# Editing a minibinder against an Aciduliprofundum YlbF family regulator

The target was a YlbF family regulator from Aciduliprofundum: MTKEDILNKAKELGKALKESDEYKELVEAEKALNEDEETQKLLNDYNAKAQEIQLRQMTGENVNDSMMELQDLEKKIMDSESMKKYSQAEKNFKELIESANQAIVDAMEEEEQKE

The starting minibinder was: DDDDDDDDEEIESIIFRLQILIYFARQAARRARRRGDDDAVEVAETLISRLQYLASILRSLPDDDDDEGSPMVIEAARIAMRAAIQALYDATND

Computed backbone of the complex, before any changes:
């Protein structure tokens, strides 16, 4: 089997992953999150506050009140259905990739266990 | 007196913050792809991979009495989150 044949099989795996339910759900969840205006405002406020805190820490300022505000934003984002679905879909797709990698390892080790 | 409960909530909170940063990094990668900036795409994808790895480790930490590894992983995640915030800021202002 040539190197080119091996790379073609890897491309087939990539195409199969893009056709998986996990990938389709991730794409759909991300689209829904992008269109959720309420959650987008919370995410943008979170990002802006996180950057403010980091800049102020670099100048030695106390940031405790701003950290509490960041935590409050985080809790509101955690209640977002679109963010929950995105987070779960992202985790699920990552786990599919890891399972595919493990299947490759398992196939390479199969004959070593028959002793 | 409630340190054990705070640590568990802190781990869940850190994982969620990582997910927020993963989301922003994916948006940065998407923008870089649209403008054809292959170097910026690589930076954003590397950031995504690092953040995903830390979230996976934190999710797999045991909830039993032996959690000496938890403070080290939590600190590594905080360092990675600070680096991610800086990288996303630089990408926006460059």
């Amino acid at each position: 089997m040539t190197k080119e044949d091996i790379l073609n099989k890897a491309k087939e795996l990539g195409k199969a992953l893009k056709e998986s339910d996990e990938y389709k759900e991730l794409v759909e969840a991300e689209k829904a999150l992008n269109e959720d205006e309420e959650t987008q405002k919370l995410l943008n406020d979170y990002n802006a506050k996180a950057q403010e805190i980091q800049l102020r820490q670099m100048t030695g300022e106390n940031v405790n009140d701003s950290m509490m505000e960041l935590q409050d934003l985080e809790k509101k984002i955690m209640d977002s259905e679109s963010m929950k679905k995105y987070s779960q879909a992202e985790k699920n797709f990552k786990e599919l990739i890891e399972s595919a990698n493990q299947a490759i390892v398992d196939a390479m080790e199969e004959e070593e266990q028959k002793e | 007196d409630d340190d054990d409960d705070d640590d568990d909530e802190e781990i869940e909170s850190i994982i969620f913050r990582l997910q927020i940063l993963i989301y922003f990094a994916r948006q940065a990668a998407r923008r870089a792809r649209r403008r054809g900036d292959d170097d910026a795409v690589e930076v954003a994808e590397t950031l995504i991979s690092r953040l995903q790895y830390l979230a996976s480790i934190l999710r797999s930490l045991p909830d039993d009495d032996d959690d000496e590894g938890s403070p080290m992983v939590i600190e590594a995640a905080r360092i990675a989150m600070r680096a991610a915030i800086q990288a996303l800021y630089d990408a926006t202002n460059d």

No experiments stand behind these structures or binding outcomes; all are computed predictions.

## Helix 1 and its neighbours

Trial 1 made Y23Q and R59T, a large predicted regression from the template (the best design so far, here the starting one). On binder helix 1, Tyr23 had packed against target Leu33, Leu43 and Tyr86 and hydrogen-bonded to target Asn34 and Gln40. On helix 2, binder Arg59 had rested against target Lys91. The variant could not be placed reliably, so its contacts were unknown. Glutamine can hydrogen-bond but lacks a broad ring, which may have mattered.

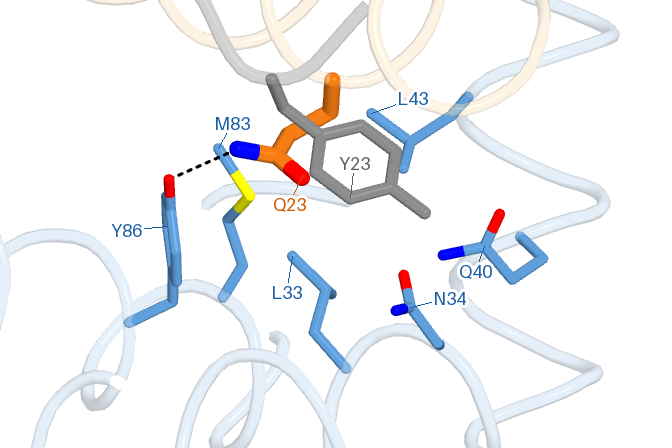
Y23Q, with the old side chain gray, the new one orange, and target residues including Leu33, Leu43 and Tyr86 blue. In every panel, a dashed line is a polar contact in that particular model; the discussion ignores those that don't recur across predictions.

For the Q52R and T92Q variant in trial 2, predicted binding improved. On helix 2, binder Arg52 turned a hydrogen bond with target Glu90 into a salt bridge, while still lying against target Glu90 and Lys94. On helix 3, binder Gln92 hydrogen-bonded to target Gln51, where the shorter threonine had made no lasting contact. Binder Arg26 meanwhile left target Tyr86 and Glu90 to pair with target Glu30. Either edit could have helped, and both entered the template.

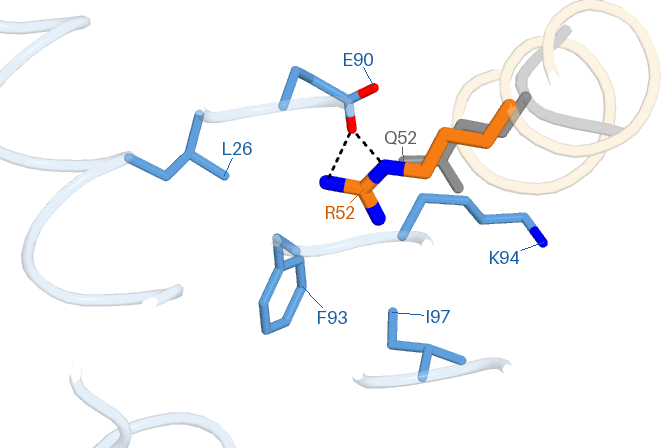
Q52R beside target Glu90, Phe93 and Lys94.

In trial 3, F16Y and I22Q appeared to compromise modelled binding severely. On helix 1, binder Phe16 had nestled against target Ile77, Met78 and Met83, of which tyrosine kept only Met78. Binder Gln22 lost isoleucine's contact with target Glu90, and the pose shifted. A hydroxyl may be awkward in that greasy patch, though the two edits were not separated.

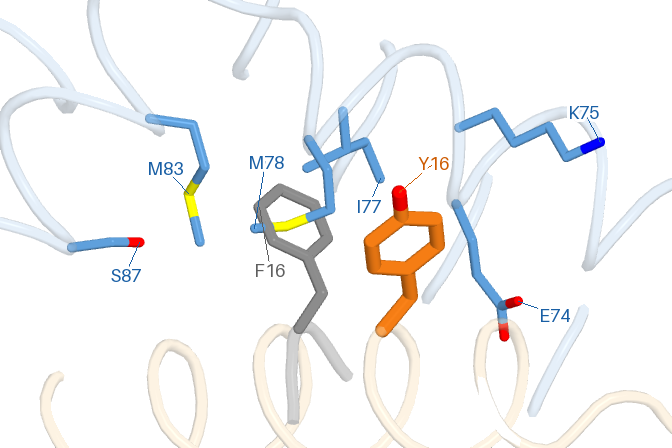
F16Y near target Ile77, Met78 and Met83.

Trial 4's E9Q and F16M likely made the binder looser than the template, by prediction. Binder position 9, early in helix 1, had no stable contact in either form. Binder Met16 reached target Met78 but not Ile77 or Met83. Since methionine is hydrophobic too, phenylalanine's shape probably mattered as well as its greasiness.

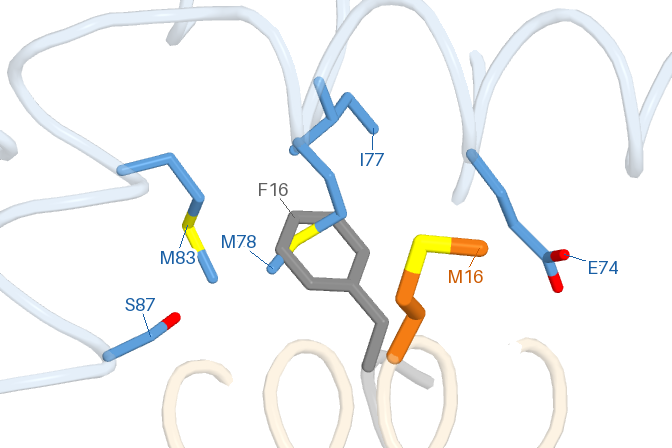
F16M with target Ile77, Met78 and Met83.

According to the prediction, trial 5's F16A and Y23Q variant bound far worse than the template. No dependable pose emerged. The edits stripped from helix 1 both the ring facing target Met78 and the ring facing target Leu33, presumably leaving too little nonpolar surface to seat it.

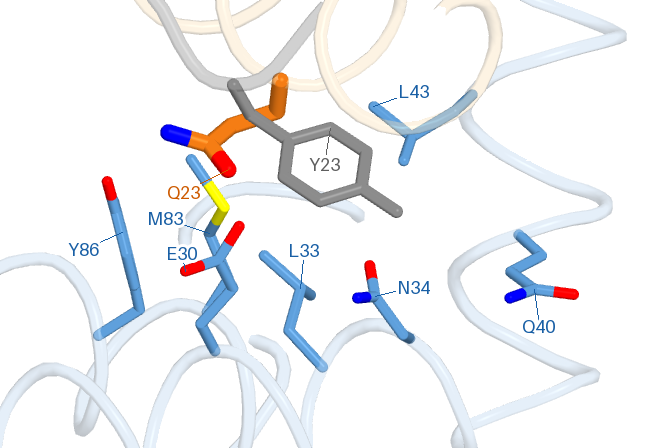
Y23Q among target Leu33, Asn34, Gln40 and Tyr86.

Trial 6 combined I20T, Y23F and R30K, another large computed regression. Along helix 1, binder Phe23 still packed extensively but had no hydroxyl to bond with target Asn34 and Gln40. Binder Thr20 kept target Leu43 while losing isoleucine's contacts with target Tyr46 and Ile77. Binder Lys30 preserved the salt bridge to target Glu30, so the missing hydroxyl and the smaller, more polar residue 20 were the likelier causes.

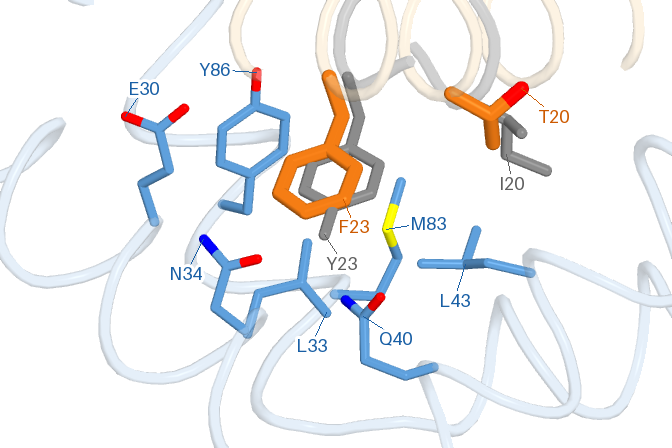
Y23F and I20T near target Asn34, Gln40 and Leu43.

With Q19R and Y23T in trial 7, predicted binding deteriorated sharply. On helix 1, binder Gln19 had lain against target Ser87 and hydrogen-bonded to target Glu90. The variant gave no trustworthy pose. Threonine cannot span tyrosine's site, and arginine may have been too bulky at position 19.

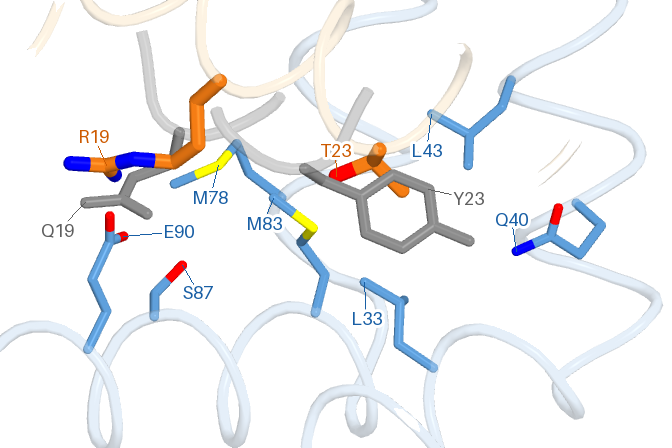
Y23T and Q19R with target Leu33, Leu43, Ser87 and Glu90.

## Helix 3 and the polar contacts

In trial 8, Y53W and I85L appeared to weaken modelled binding. On helix 2, binder Tyr53 had only grazed target Lys94, and tryptophan found no lasting partner. On helix 3, binder Leu85 met target Ala50, Gln51 and Gln54, just as isoleucine had. The contacts did not explain the decline.

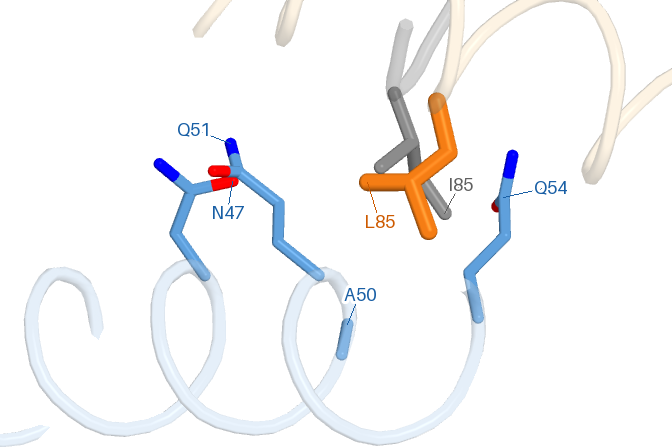
I85L beside target Ala50, Gln51 and Gln54.

Trial 9's R82S and I85T were expected to give a looser binder than the template. On helix 3, binder Ser82 kept the backbone hydrogen bond to target Gln54 but lost arginine's packing there. Binder Thr85 touched target Gln54 without reaching Ala50 or Gln51. Shortening two neighbouring side chains together plausibly left this patch too thinly covered.

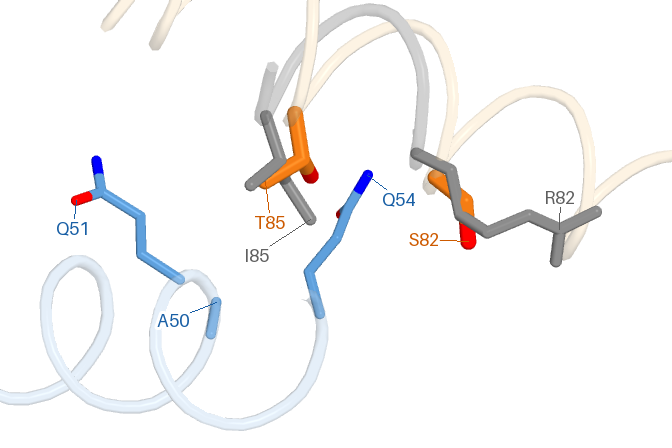
I85T and R82S near target Ala50, Gln51 and Gln54.

By the prediction, trial 10's R26I, Q27M and I85M variant bound far worse than the template. On helix 1, binder Arg26 and Gln27 had held target Glu30 through a salt bridge and a hydrogen bond, which their nonpolar replacements could not supply. Binder Met85 retained only target Ala50. Depriving the target's carboxylate of partners probably hurt, although contacts also vanished elsewhere along helix 1.

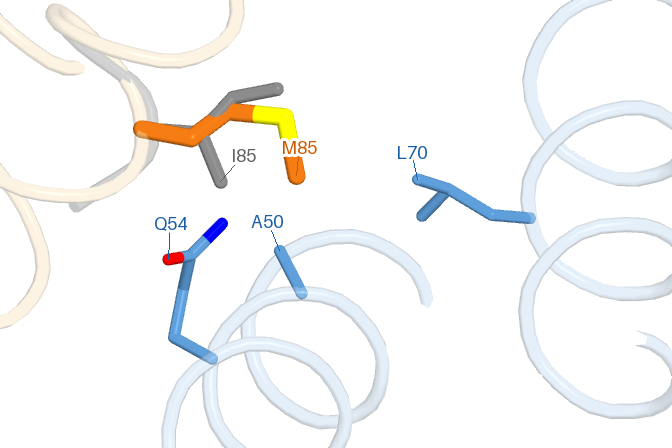
I85M with target Ala50, Gln54 and Leu70, the old binder overlaid on the new pose.

Trial 11 made Q27T and Q86N, a predicted step back from the template. Binder Thr27 lost the hydrogen bond to target Glu30 and merely brushed target Asn34, perhaps for lack of reach. On helix 3, binder Asn86 gained a hydrogen bond to target Gln54, but binder Gln92 lost its bond to target Gln51.

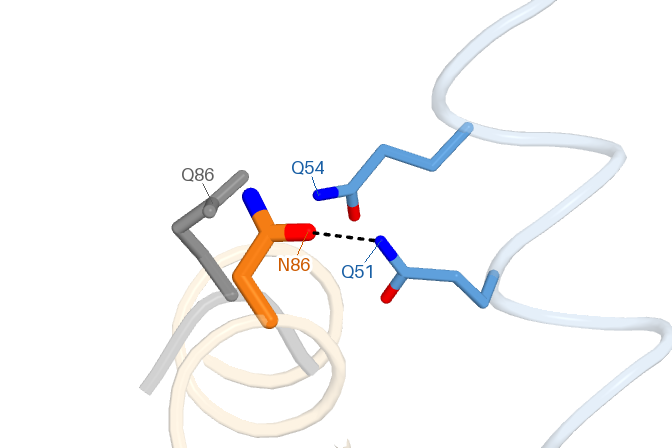
Q86N beside target Gln51 and Gln54.

For trial 12's R26K, R52F and R82Q variant, computed binding deteriorated. Binder Lys26 paired with target Glu90, abandoning arginine's contacts with target Leu26 and Glu30. Binder Phe52 kept the packing against target Glu90 and Lys94 but could form no salt bridge, while binder Gln82 preserved the contacts with target Gln54. The disturbed charge pairing seemed the likeliest cost.

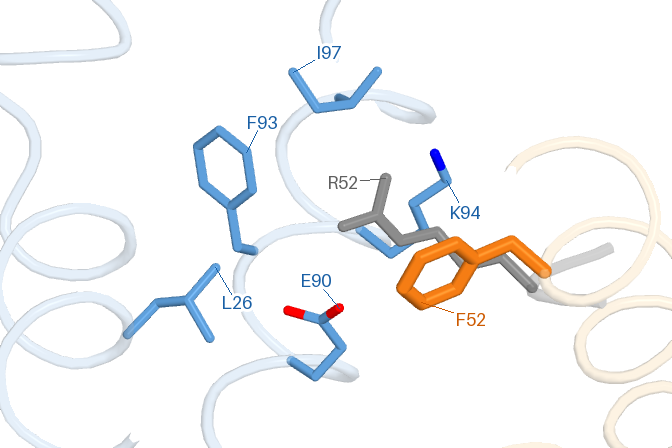
R52F near target Glu90, Phe93 and Lys94.

## Packing along helices 1 and 3

In trial 13, I20L, Y23Q and Y89S appeared to damage predicted binding badly. Binder Ile20 and Tyr23 had both leaned on target Leu43, and binder Tyr89, on helix 3, had covered target Gln51. As with every variant lacking a ring at position 23, the binder could not be positioned with confidence, so the other edits were hard to judge.

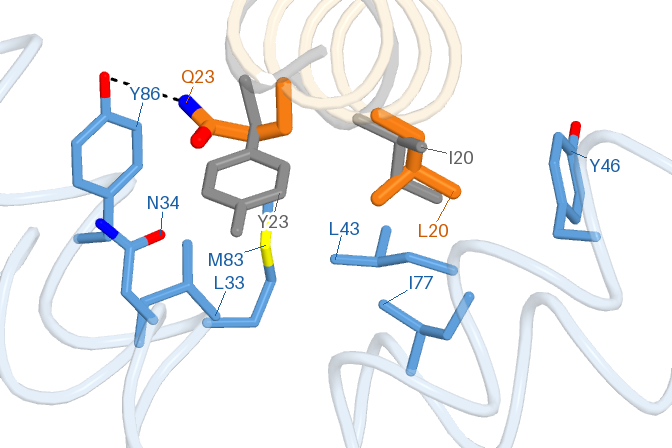
Y23Q and I20L with target Leu33, Leu43, Tyr46 and Ile77.

Trial 14's Q19V, I85T and Y89R likely made the binder tighter than the template, as modelled. Binder Val19 gave up the hydrogen bond to target Glu90 and packed against target Tyr86 and Ser87, suggesting that a compact nonpolar group suited the spot. Binder Arg89 kept target Gln51, extended to target Leu55 and hydrogen-bonded to target Gln54, using both its long stem and its polar tip. Binder Thr85 touched target Gln51 and Gln54. Given trial 9, I85T may have been tolerated rather than helpful. All three edits were carried forward.

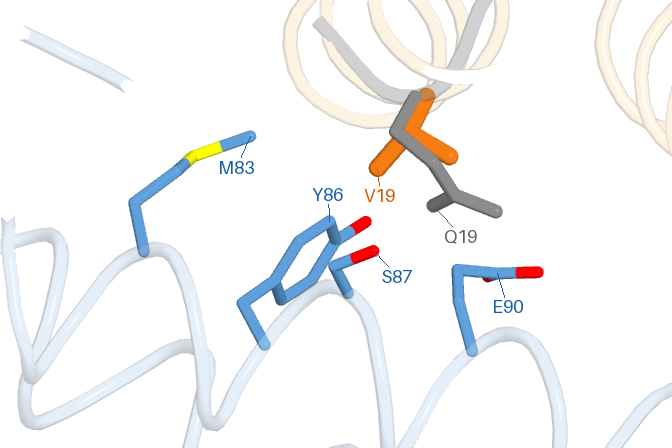
Q19V beside target Tyr86, Ser87 and Glu90.

According to the prediction, trial 15's I22V, Y53F and L88A variant bound worse than the template. Binder Val22 still met target Glu90. Binder Phe53 and, on helix 3, Ala88 lost only glancing contacts with target Lys94 and Gln51, respectively. However, binder Thr85 slipped off target Gln51, and binder Arg59 came near the similarly charged target Lys94. Small penalties may have added up.

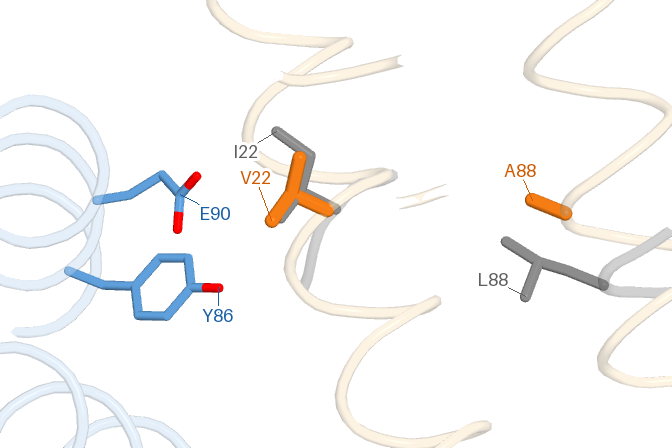
I22V and L88A, with target Tyr86 and Glu90.

## Helix 2 and target Lys94

Trial 16 made R59D and R78Y, a predicted improvement on the template. Binder Arg59 had lain against target Lys91, positive beside positive, whereas aspartate formed a salt bridge with target Lys94. Binder position 78, on helix 3, had no persistent contact before or after. Binder Ala55 also settled against target Lys94, and binder Gln86 replaced Arg82 as a hydrogen-bond partner of target Gln54. The charge reversal was the more plausible cause, though it was not tested alone. Both edits were kept.

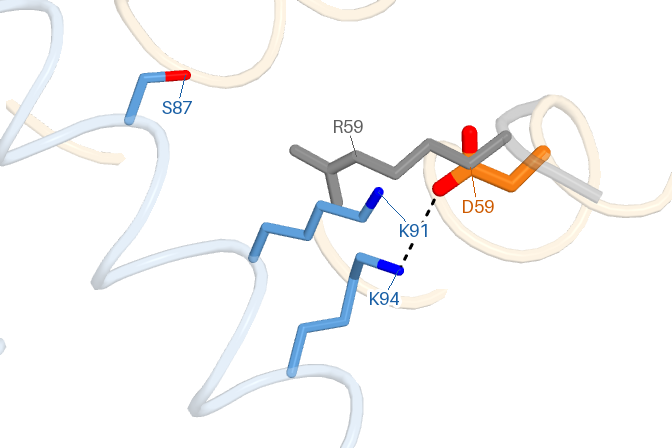
R59D near target Ser87, Lys91 and Lys94.

With S13L and S56V in trial 17, expected binding declined. Binder Ser13, on helix 1, had hydrogen-bonded to target Glu74, and leucine lay against target Met78 instead. Binder Ser56, on helix 2, had hydrogen-bonded to target Lys94 and Glu98, which valine could only pack against. These charged partners seemed to prefer hydroxyls to extra hydrocarbon.

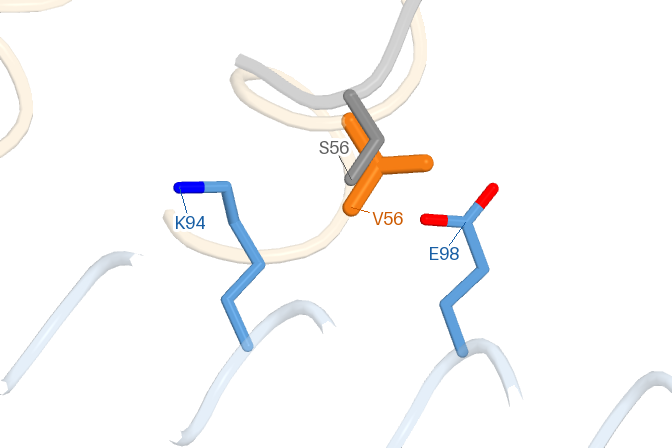
S56V beside target Lys94 and Glu98.

In trial 18, R34E and A55G appeared roughly neutral for predicted binding. Binder position 34, late in helix 1, had no regular target partner with either charge. Binder Gly55 only skimmed target Lys94, where alanine had packed, suggesting that the methyl group contributed little. The template stayed as it was.

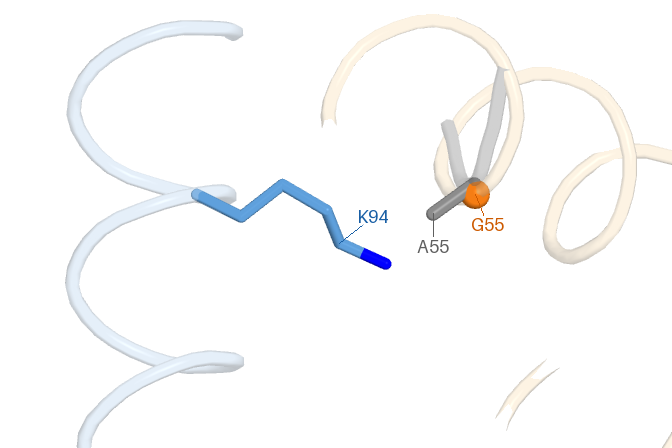
A55G next to target Lys94.

## The whole interface

The best design overall came from trial 16: DDDDDDDDEEIESIIFRLVILIYFARQAARRARRRGDDDAVEVAETLISRLRYLASILDSLPDDDDDEGSPMVIEAAYIAMRAATQALRDAQND

It carried Q19V, Q52R, R59D, R78Y, I85T, Y89R and T92Q. It was predicted to bind far better than the starting design, with a confidently modelled interface.

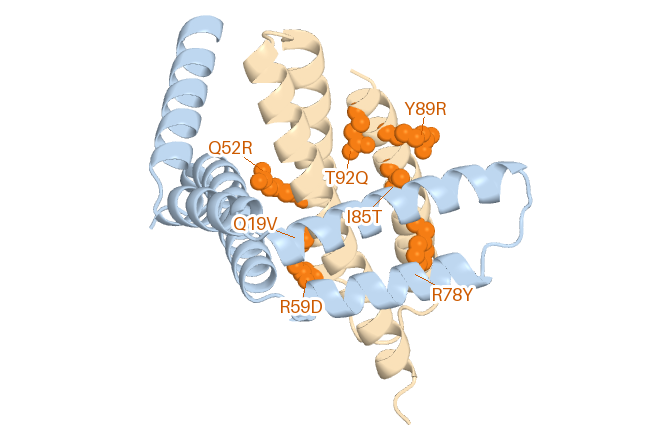
The final complex, with the target pale blue, the binder pale orange, and side chains that differ from the start as orange spheres.

Because edits always came in groups, the target's preferences at single positions remain inferences. On binder helix 1, the predictions favored a hydrophobic core of Phe16, Ile20 and Tyr23, with a compact Val19 alongside. Phenylalanine suited the patch around target Met78, while tyrosine offered both a ring for packing and a hydroxyl for target Asn34 and Gln40.

Around that core, they favored matched polar partners. Binder Arg26, Gln27 and Arg30 faced target Glu30, and binder Ser13 and the unedited Arg17 faced target Glu74. On helix 2, the favored set was binder Arg52 for target Glu90, Ser56 for target Lys94 and Glu98, and Asp59 for target Lys94. On helix 3, long polar side chains such as binder Arg89 and Gln92 suited target Gln51 and Gln54.

The predictions disfavored variants that replaced binder Phe16 or Tyr23, even with a close aromatic relative, or that shrank Ile20. They also argued against shortening binder positions 82 and 85 together, and against swapping the partners of target Glu30, Glu74 and Glu98 for nonpolar side chains.